# Reading a nanobody interface on a DUF2510 protein

A phenylalanine on a loop of the target formed a meeting point for CDR1, CDR2 and CDR3, the binding loops of a 124-residue nanobody. The target was a DUF2510 domain-containing protein from leotiomyceta. Every structure and outcome described here came from computation, and none was measured in an experiment.

Target sequence: MDVRTLRLVSFRQSARMRAHFAIFVPSARDERIGTLIHVVGAPMAGYRLEFKRNYCPDASNQPHTVISIGQVYANHVVDSANDLQSIDDRPNGDIEVAATQVPPPRISENFLQPVNDTTNRRCQEWTTDYVRRLVDLGYIGEEAVNTVHAQRDPPSHGIGLQAAGRGQGGRGQGGQAAAGPAEPAAQASPSSWVWDENYNRYRRWNGTEWIWQ

Starting nanobody: QVQLVESGGGLVQAGGSLRLSCAASGFTFSTSMMGWYRQAPGKQRELVAAIFSNGILSYGDSVKGRFTISRGNAKNTVYLQMNSLSVEDTAVYYCARYRVLINGGSFYVRPDYWGQGTQVTVSS

Predicted structure:
Amino acid sequence: MDVRTLRLVSFRQSARMRAHFAIFVPSARDERIGTLIHVVGAPMAGYRLEFKRNYCPDASNQPHTVISIGQVYANHVVDSANDLQSIDDRPNGDIEVAATQVPPPRISENFLQPVNDTTNRRCQEWTTDYVRRLVDLGYIGEEAVNTVHAQRDPPSHGIGLQAAGRGQGGRGQGGQAAAGPAEPAAQASPSSWVWDENYNRYRRWNGTEWIWQ
Amino acid sequence: QVQLVESGGGLVQAGGSLRLSCAASGFTFSTSMMGWYRQAPGKQRELVAAIFSNGILSYGDSVKGRFTISRGNAKNTVYLQMNSLSVEDTAVYYCARYRVLINGGSFYVRPDYWGQGTQVTVSS
């Protein structure tokens, strides 16, 4: 019986943000291309299930990591019938049907509090629940949940009001800009130090994340 | 230019009340997420309350039930009603505007401006 490897892709736009999780299903024809299974949205607006077809993680400009979470029998997977990139919410095959059985995170009225598995769920929590559903259905080994869970950010990471001075100096100054910059091409070489007027600090891209001074 | 000017601080007896105001200018107030921090002597700065443009609220655990955040979009002002004050509420209170960053399923909120602060002192 042929098997297919499922992978966790973790996109991290900056060290201060929580990573975005997605399950990548490499196609049988070309393992660099396949279906990305994830939820997208925000806690104040809610999330929706999305399938990206003929997706290539290596072509992404966003910093990301990829790890194997386990194998499923190939009869549970249906690859795209064509090579066109597209986005939809209509499941193909057993593992995508399982994704529809896990409700996307709803609007959170406490989105500045630590993430939890019930009232303040986000993409990492949904992805963990999705992989748990795959285990419960007998499609993937139990270790897949442990592997995904080990990659989750701590509940308070990227949450709330860790003011720029909270860990550095202890006292706030009035009128400071604190917005995070839009990421440059995330795979670009390290940059020189530049002044960020929104944070009132120097920053430098180190190839993976912004370093602040 | 973004400006946030806090007012309403002062000395108050324990068990008393104060109302803080924050006058905002230099940005589109009605669509911005606003909030309050505080910093007590010798303590780290902490979240007190935040209010999103769609009315979603968040409070720090130590003030929930005693403090109420509100906004007056017509006056470009955010308010903090503080009731049942105790000595532990003594701090400098800062008004802040937040930036919301969304990328796929990632969400991040970071203050991007805050004011000079207003002192609140609660006497026993």
């Amino acid at each position: 019986m042929d098997v297919r490897t499922l992978r966790l892709v973790s996109f991290r736009q900056s060290a201060r943000m929580r990573a975005h999780f997605a399950i990548f299903v490499p196609s049988a024809r070309d393992e660099r291309i396949g279906t990305l299974i994830h939820v997208v949205g925000a806690p104040m607006a809610g999330y929706r299930l999305e399938f990206k077809r003929n997706y290539c993680p290596d072509a992404s400009n966003q910093p990301h990591t990829v790890i194997s979470i386990g194998q499923v029998y190939a009869n549970h997977v249906v690859d795209s019938a064509n090579d066109l990139q597209s986005i939809d919410d209509r499941p193909n095959g057993d593992i995508e049907v399982a994704a529809t059985q896990v409700p996307p995170p709803r609007i959170s009225e406490n989105f500045l509090q630590p993430v939890n598995d019930t009232t303040n769920r986000r993409c990492q929590e949904w992805t963990t629940d999705y992989v748990r559903r795959l285990v419960d259905l007998g499609y993937i080994g139990e270790e897949a949940v442990n592997t995904v869970h080990a990659q989750r950010d701590p509940p308070s990471h990227g949450i709330g009001l860790q003011a720029a001075g909270r860990g550095q100096g202890g006292r706030g100054q009035g009128g400071q800009a604190a917005a995070g910059p839009a990421e440059p091409a995330a795979q670009a070489s390290p940059s020189s130090w530049v002044w960020d007027e929104n944070y009132n600090r120097y920053r430098r891209w180190n190839g993976t994340e912004w370093i602040w001074q | 230019q973004v400006q946030l000017v806090e007012s309403g601080g002062g000395l108050v007896q324990a068990g008393g009340s104060l109302r803080l105001s924050c006058a905002a200018s230099g940005f589109t107030f009605s669509t911005s997420m606003m909030g309050w921090y505080r910093q007590a002597p010798g303590k780290q700065r902490e979240l007190v309350a935040a209010i999103f443009s769609n009315g979603i609220l968040s409070y720090g655990d130590s003030v929930k039930g005693r403090f109420t955040i509100s906004r007056g979009n017509a006056k470009n002002t955010v308010y903090l009603q503080m009731n049942s004050l105790s000595v532990e509420d003594t701090a400098v209170y800062y008004c802040a505007r937040y930036r919301v960053l969304i990328n796929g399923g990632s969400f991040y909120v970071r203050p991007d401006y805050w004011g000079q602060g207003t002192q609140v002192t609660v006497s026993s």

Numbering runs sequentially along each chain, without an antibody scheme. The phenylalanine was the target's Phe111, which shared a hydrophobic patch with Met44. The binder's CDR3 also reached the target's strand residues His20 and Gly41 and a loop bearing Gln13, Arg16 and Met17, while its framework rested against target Leu161.

Each step made one or two swaps in the baseline, the best binder so far. Swaps were carried forward only when the prediction improved.

## CDR3 and its flanks

In step 1, the binder carrying Arg110Ile + Asp112Trp was predicted to underperform the baseline. Binder Arg110 had sat near the target's Arg16, another positive charge, while binder Asp112 had no steady partner. The variant could not be placed reliably. Removing a likely repulsion was evidently not enough in this pairing, and the old contacts did not explain the loss.

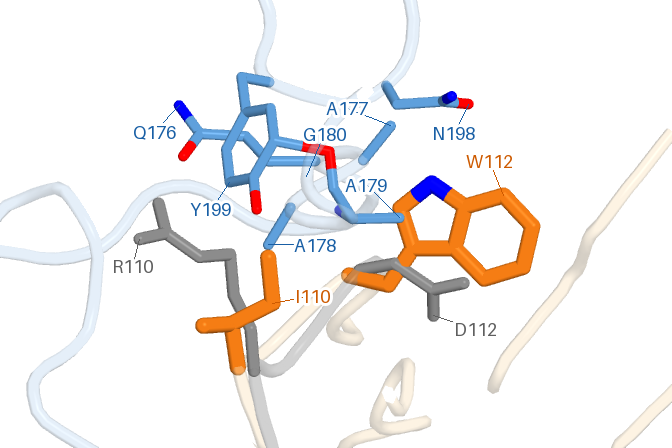
Arg110Ile + Asp112Trp near target Gln176 to Gly180, Asn198 and Tyr199, with old side chains gray, new ones orange and target residues blue. In every panel, a dashed line is a polar contact in that particular model; only those that persist from model to model count as bonds in the text.

Given Asn103Pro + Tyr113Leu in step 2, predicted binding dropped. Binder Asn103 had hydrogen-bonded to the target's Gln13 and Gln62, whereas binder Tyr113 had only grazed the surface. Proline lacks a side-chain amide and restricts the backbone, making it the likelier cause, though no dependable pose emerged to support this.

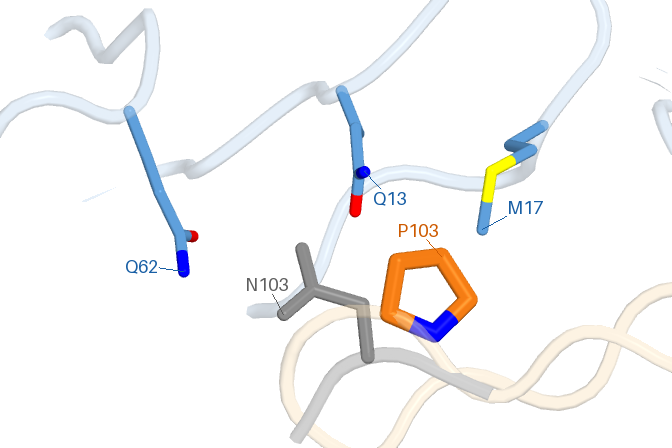
Asn103Pro beside the target's Gln13, Met17 and Gln62.

With Ile102Asn + Tyr108Gln made in step 3, binding was expected to be about unchanged. Binder position 102 gave up its packing against target Ala42, but the new glutamine kept contact with target Met17 and hydrogen-bonded to the neighbouring Arg18 backbone. As the pose shifted, binder Asn103 gained bonds to the target backbone and some packing elsewhere disappeared. Gains and losses may have cancelled, and neither swap was kept.

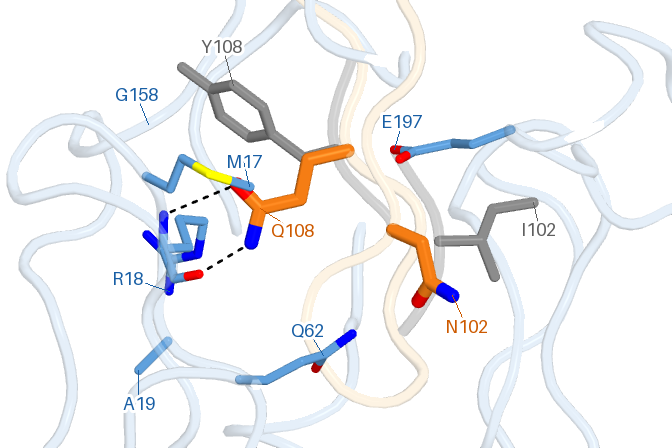
Ile102Asn + Tyr108Gln with target Met17, Arg18, Ala19 and Gln62.

The Ser106Gly + Tyr108Arg variant of step 4 was a weaker predicted binder than the baseline. The serine had hydrogen-bonded to the target backbone at Arg18 and His20, and the tyrosine had lain against target Met17. The new arrangement was uncertain. Glycine removed the bonding hydroxyl and arginine brought positive charge toward an already basic loop, so either could have hurt.

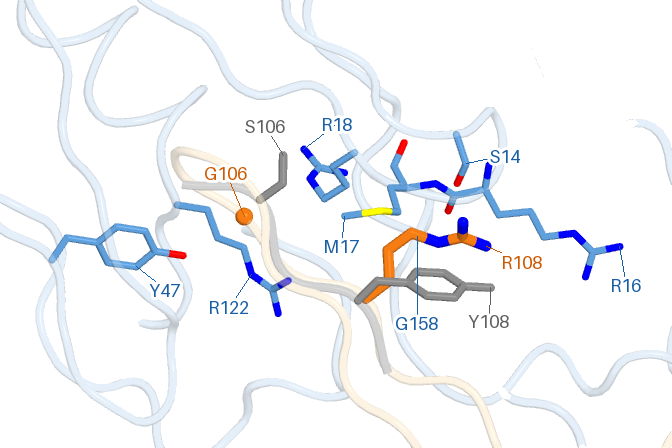
Ser106Gly + Tyr108Arg near the target's Arg16, Met17 and Arg18.

## The CDR3 tip and the target's strands

Carrying Tyr98Ile + Gly105Ser, the binder of step 5 fell short of the baseline in modelled binding. Binder Tyr98 had leaned on target Leu161, and the backbone of binder Gly105 had bonded to target His20. No trustworthy pose resulted. Glycine fits spaces and backbone angles that other residues cannot, so even serine may have disturbed the tip.

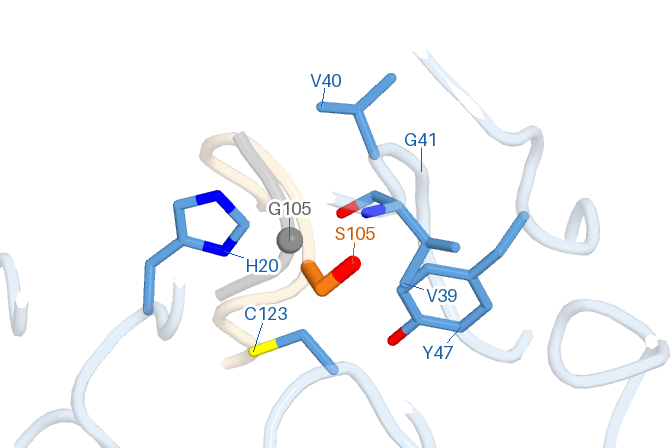
Gly105Ser among target His20, Val39, Val40 and Gly41.

Computed binding also fell with Ser58His + Gly105Val in step 6. The CDR2 serine had rested against target Leu112, where histidine would need more room. Valine put a branched side chain on the residue that had bonded to target His20. Crowding at either site was plausible, but the variant's placement was too doubtful to tell.

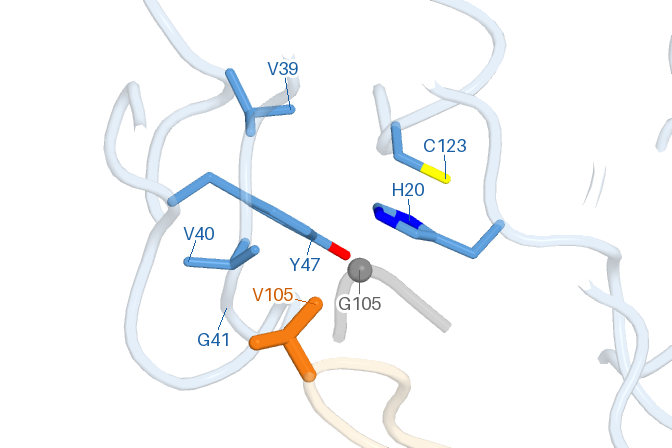
Gly105Val with the target's His20, Gly41, Tyr47 and Cys123.

Step 7 made Gly104Phe + Gly105Leu, and binding was predicted to be compromised. Binder Gly104 had shared a backbone-to-backbone hydrogen bond with target Gly41, next to the bond with target His20. Such bonds require the main chain to approach closely. Two bulky side chains probably prevented this, although the complex could not be modelled with confidence.

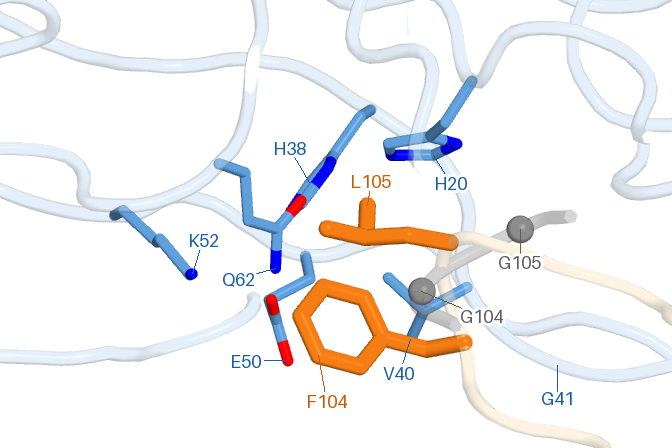
Gly104Phe + Gly105Leu beside target His20, His38, Val40 and Gly41.

The Asn103His + Pro111Met variant in step 8 was computed to bind more weakly than the baseline. The proline had only brushed target Leu161 and Ala163, but it may have helped shape CDR3. Histidine, though polar, might not reproduce the asparagine's bonds to target Gln13 and Gln62. Without a reliable pose, both explanations stayed open.

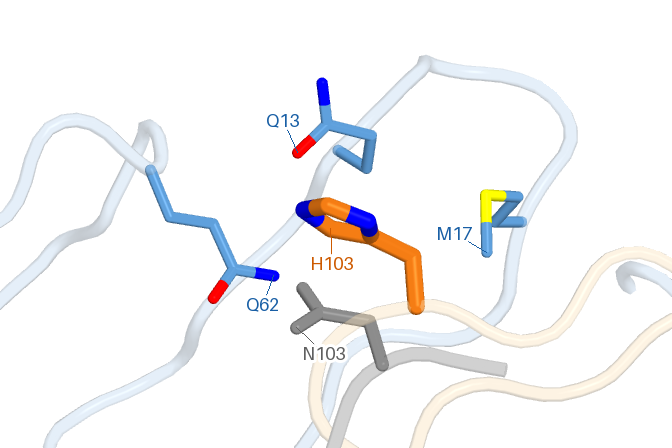
Asn103His near the target's Gln13, Met17 and Gln62.

In step 9, the binder carrying Gly104Ile alone was predicted to bind less well than the baseline. It found no convincing placement, leaving the fate of the bond to target Gly41 unknown. This step isolated a glycine swap, and so gave the most direct reason to infer that the tip needed glycine's small size or flexibility.

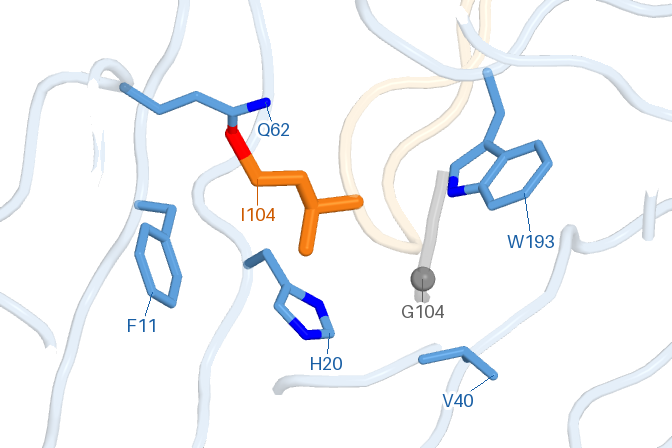
Gly104Ile among target Phe11, His20, Val40 and Gln62.

## CDR2 and the sides of CDR3

Given Ile56Val + Arg110Glu in step 10, predicted binding rose, and this variant became the baseline. Binder Glu110 formed a salt bridge with target Arg16, replacing like charges with opposite ones. The smaller valine stayed against the target's Met44 and Phe111 while exchanging Glu109 for Ile107. In the shifted pose, binder Leu101 also met target Met17, though binder Val100 and Ser106 each lost some contact. Charge reversal offered the clearest explanation, but neither swap was tested alone.

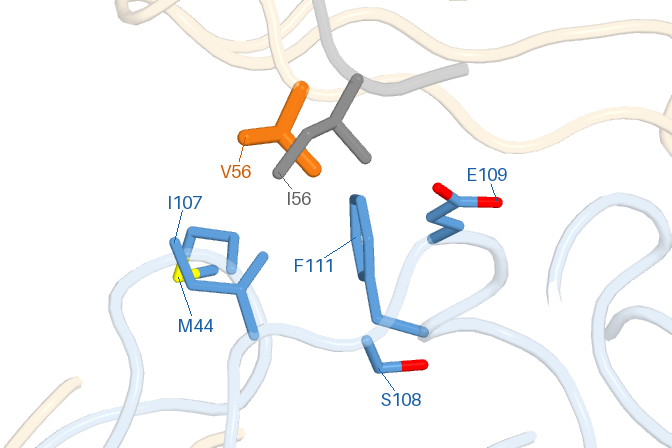
Ile56Val with the target's Met44, Ile107, Glu109 and Phe111.

With Asn103Gly + Glu110Arg made in step 11, binding was expected to be severely compromised. Glycine removed the side chain that had touched target Gln13 and bonded to Gln62. Arginine took away the salt-bridge partner of target Arg16 and restored the positive charge. No credible pose remained, perhaps because separate polar anchors were removed together.

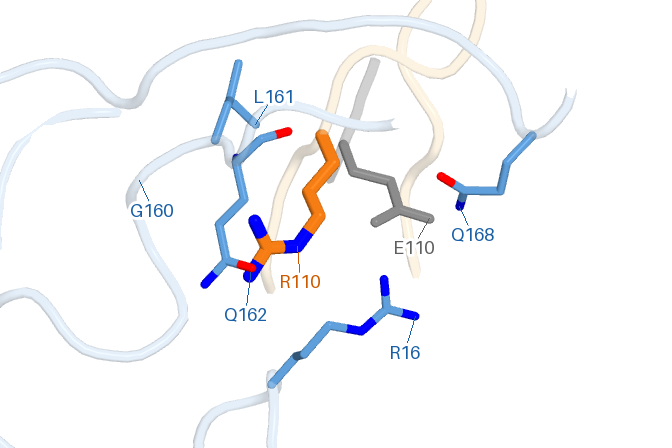
Glu110Arg near target Arg16, Gly160, Leu161 and Gln162.

The Leu57Tyr + Tyr98Met variant of step 12 was a stronger predicted binder, and both swaps joined the baseline. Binder position 57 only skimmed the target's Phe111 loop before and after, and the methionine touched target Leu161 less than the tyrosine had. The pose moved, bringing framework Trp114 against target Gly169. Contacts at the swapped positions did not account for the gain.

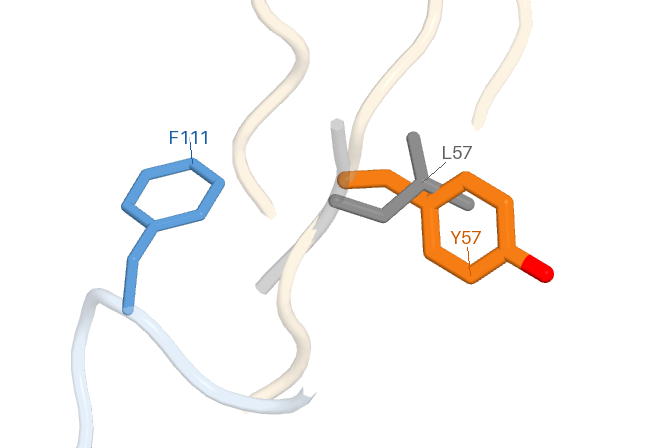
Leu57Tyr beside the target's Phe111.

Carrying Val109Ile, the binder of step 13 roughly matched the baseline in modelled binding. Valine had nestled against target Leu161, whereas the larger isoleucine made only glancing contact with target Phe111, Leu112 and Gly160. A shift let binder Ser58 bond to the backbone of target Phe111, possibly offsetting the lost packing. Valine was retained.

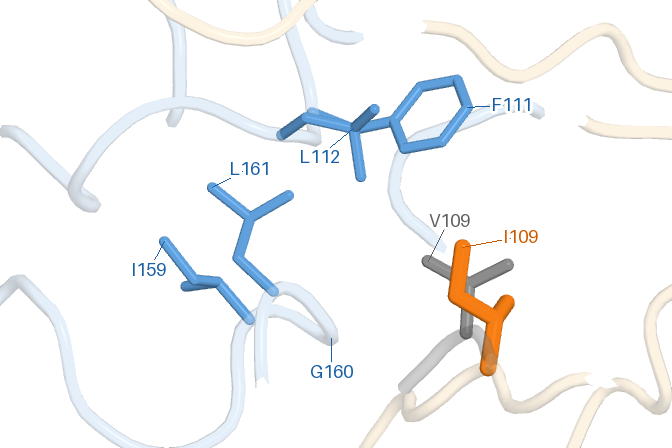
Val109Ile among target Phe111, Leu112, Gly160 and Leu161.

## Around the target's Ala42, Met44 and Gln62

Given Ile102Tyr in step 14, computed binding dropped sharply. Isoleucine had sat against target Ala42, while tyrosine reached target Gly41 and Val194 and formed new hydrogen bonds. The binder shifted, however, and its Met33, Leu47 and Asn54 lost their respective contacts with the target's Phe111, Leu112 and Met44. The large ring seemed to gain local contacts at the expense of the wider interface.

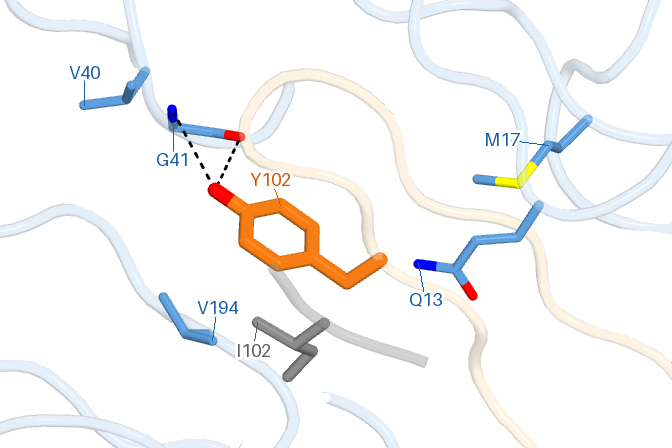
Ile102Tyr with the target's Gln13, Val40, Gly41 and Val194.

Step 15 made Phe52Ala, and binding was predicted to improve, so the swap entered the baseline. This CDR2 position still touched target Met44 with only a methyl group. The pose adjusted, and framework Trp114 moved from target Gly169 to Gly172. The ring was apparently unnecessary for that packing, and removing it may have let the surfaces settle together more comfortably.

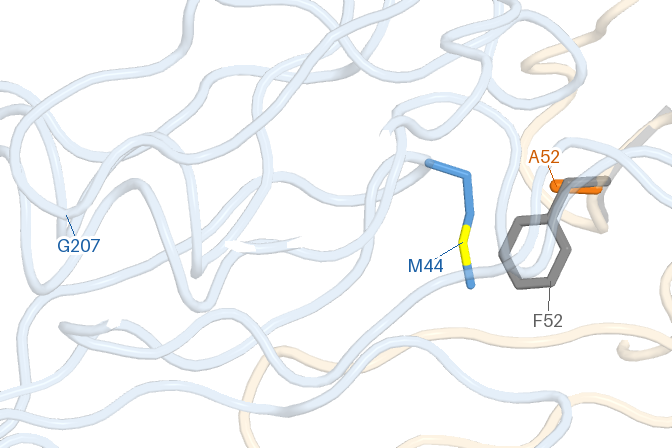
Phe52Ala near target Met44 and Gly207.

The Ile102Asp + Asn103Gly variant in step 16 was a far weaker predicted binder than the baseline. Packing against target Ala42 and the hydrogen bond to target Gln62 both dwindled to light touches. In the altered pose, binder Gly105 lost its bond to target His20, although binder Phe107 gained a backbone bond to target Arg122. Placing a charge by a nonpolar surface and deleting the adjacent amide may together have loosened the tip.

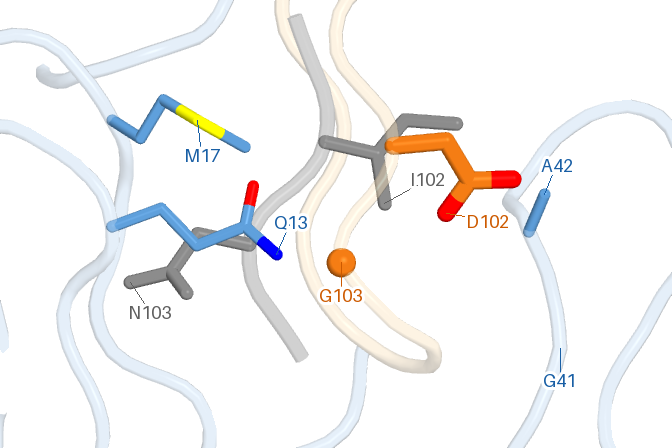
Ile102Asp + Asn103Gly beside the target's Gln13, Met17, Gly41 and Ala42.

In step 17, the binder carrying Ala52Leu + Val100Leu was predicted to underperform the baseline by a wide margin. Binder Leu52 reached target Met44 and Phe111, while binder position 100 remained marginal. As the pose changed, binder Asn54 lost its bond to the target's Met44 backbone, and binder Val56 left target Met44 and Ile107. Added bulk may have displaced CDR2. Size at position 52 was unlikely to be the whole story, since the larger phenylalanine had cost less, so branching or the second leucine may have mattered.

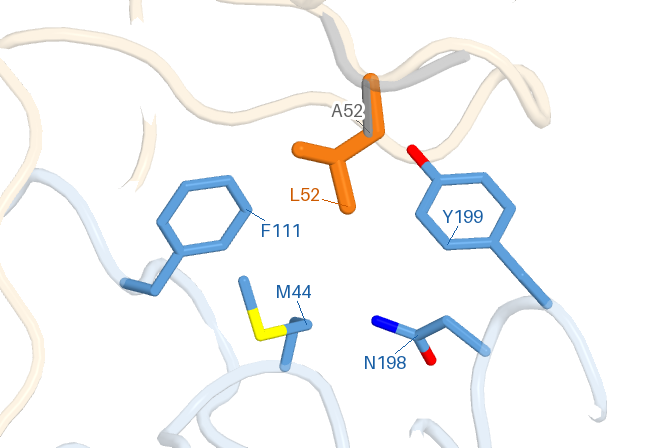
Ala52Leu with target Met44, Phe111, Asn198 and Tyr199.

Given Asn103Gln in step 18, predicted binding stayed about level, and the baseline was unchanged. The longer amide kept the hydrogen bond to target Gln62 and added one to the backbone of target Gln13, while a shift drew binder Trp114 off target Gly172. This suggested that an amide mattered more here than its exact reach.

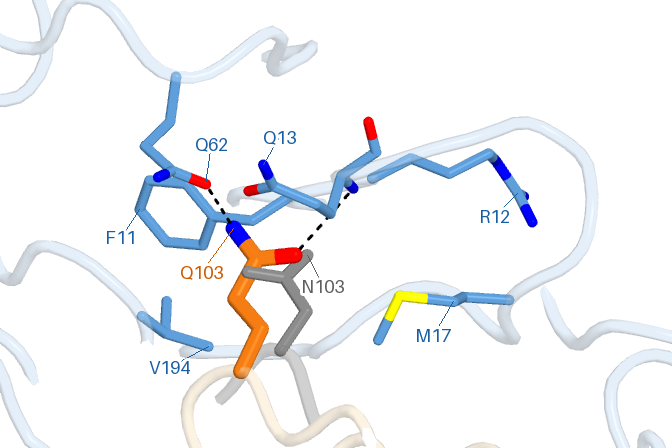
Asn103Gln among the target's Phe11, Gln13, Met17 and Gln62.

## The interface as a whole

The best design was the baseline set in step 15, which differed from the start by Phe52Ala + Ile56Val + Leu57Tyr + Tyr98Met + Arg110Glu. It ranked far above the start in predicted binding, and its interface was modelled with moderate confidence.

Final nanobody: QVQLVESGGGLVQAGGSLRLSCAASGFTFSTSMMGWYRQAPGKQRELVAAIASNGVYSYGDSVKGRFTISRGNAKNTVYLQMNSLSVEDTAVYYCARMRVLINGGSFYVEPDYWGQGTQVTVSS

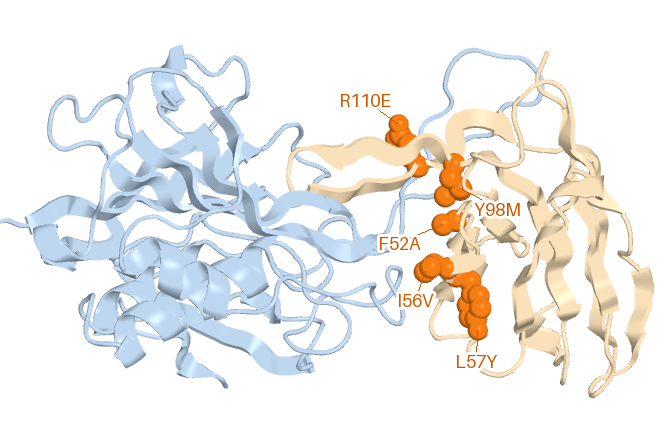
The whole final complex, with the target pale blue, the binder pale orange and side chains that differ from the start as orange spheres.

The predictions favored a slim CDR3 tip, with binder Gly104 and Gly105 bonding through their backbones to target Gly41 and His20. Beside them, they favored isoleucine at binder position 102 against target Ala42, and an amide, asparagine or glutamine, at 103 facing target Gln62. The best design also kept its Ser106 hydroxyl at the target's Arg18 backbone and offered an acidic Glu110 to target Arg16, though that swap was only assessed in company.

At the target's Met44 and Phe111 patch, the predictions favored compact nonpolar side chains, the binder's Ala52 and Val56, alongside its unchanged Met33 and Phe107. Binder Tyr57 and Met98 were favored as a pair, for no evident structural reason.

The clearest things to avoid were bulk at binder position 104 and a large aromatic ring at 52 or 102. Paired swaps also argued, less directly, against replacing binder Gly105, removing the amide at 103, or setting a positive charge opposite the target's Arg16.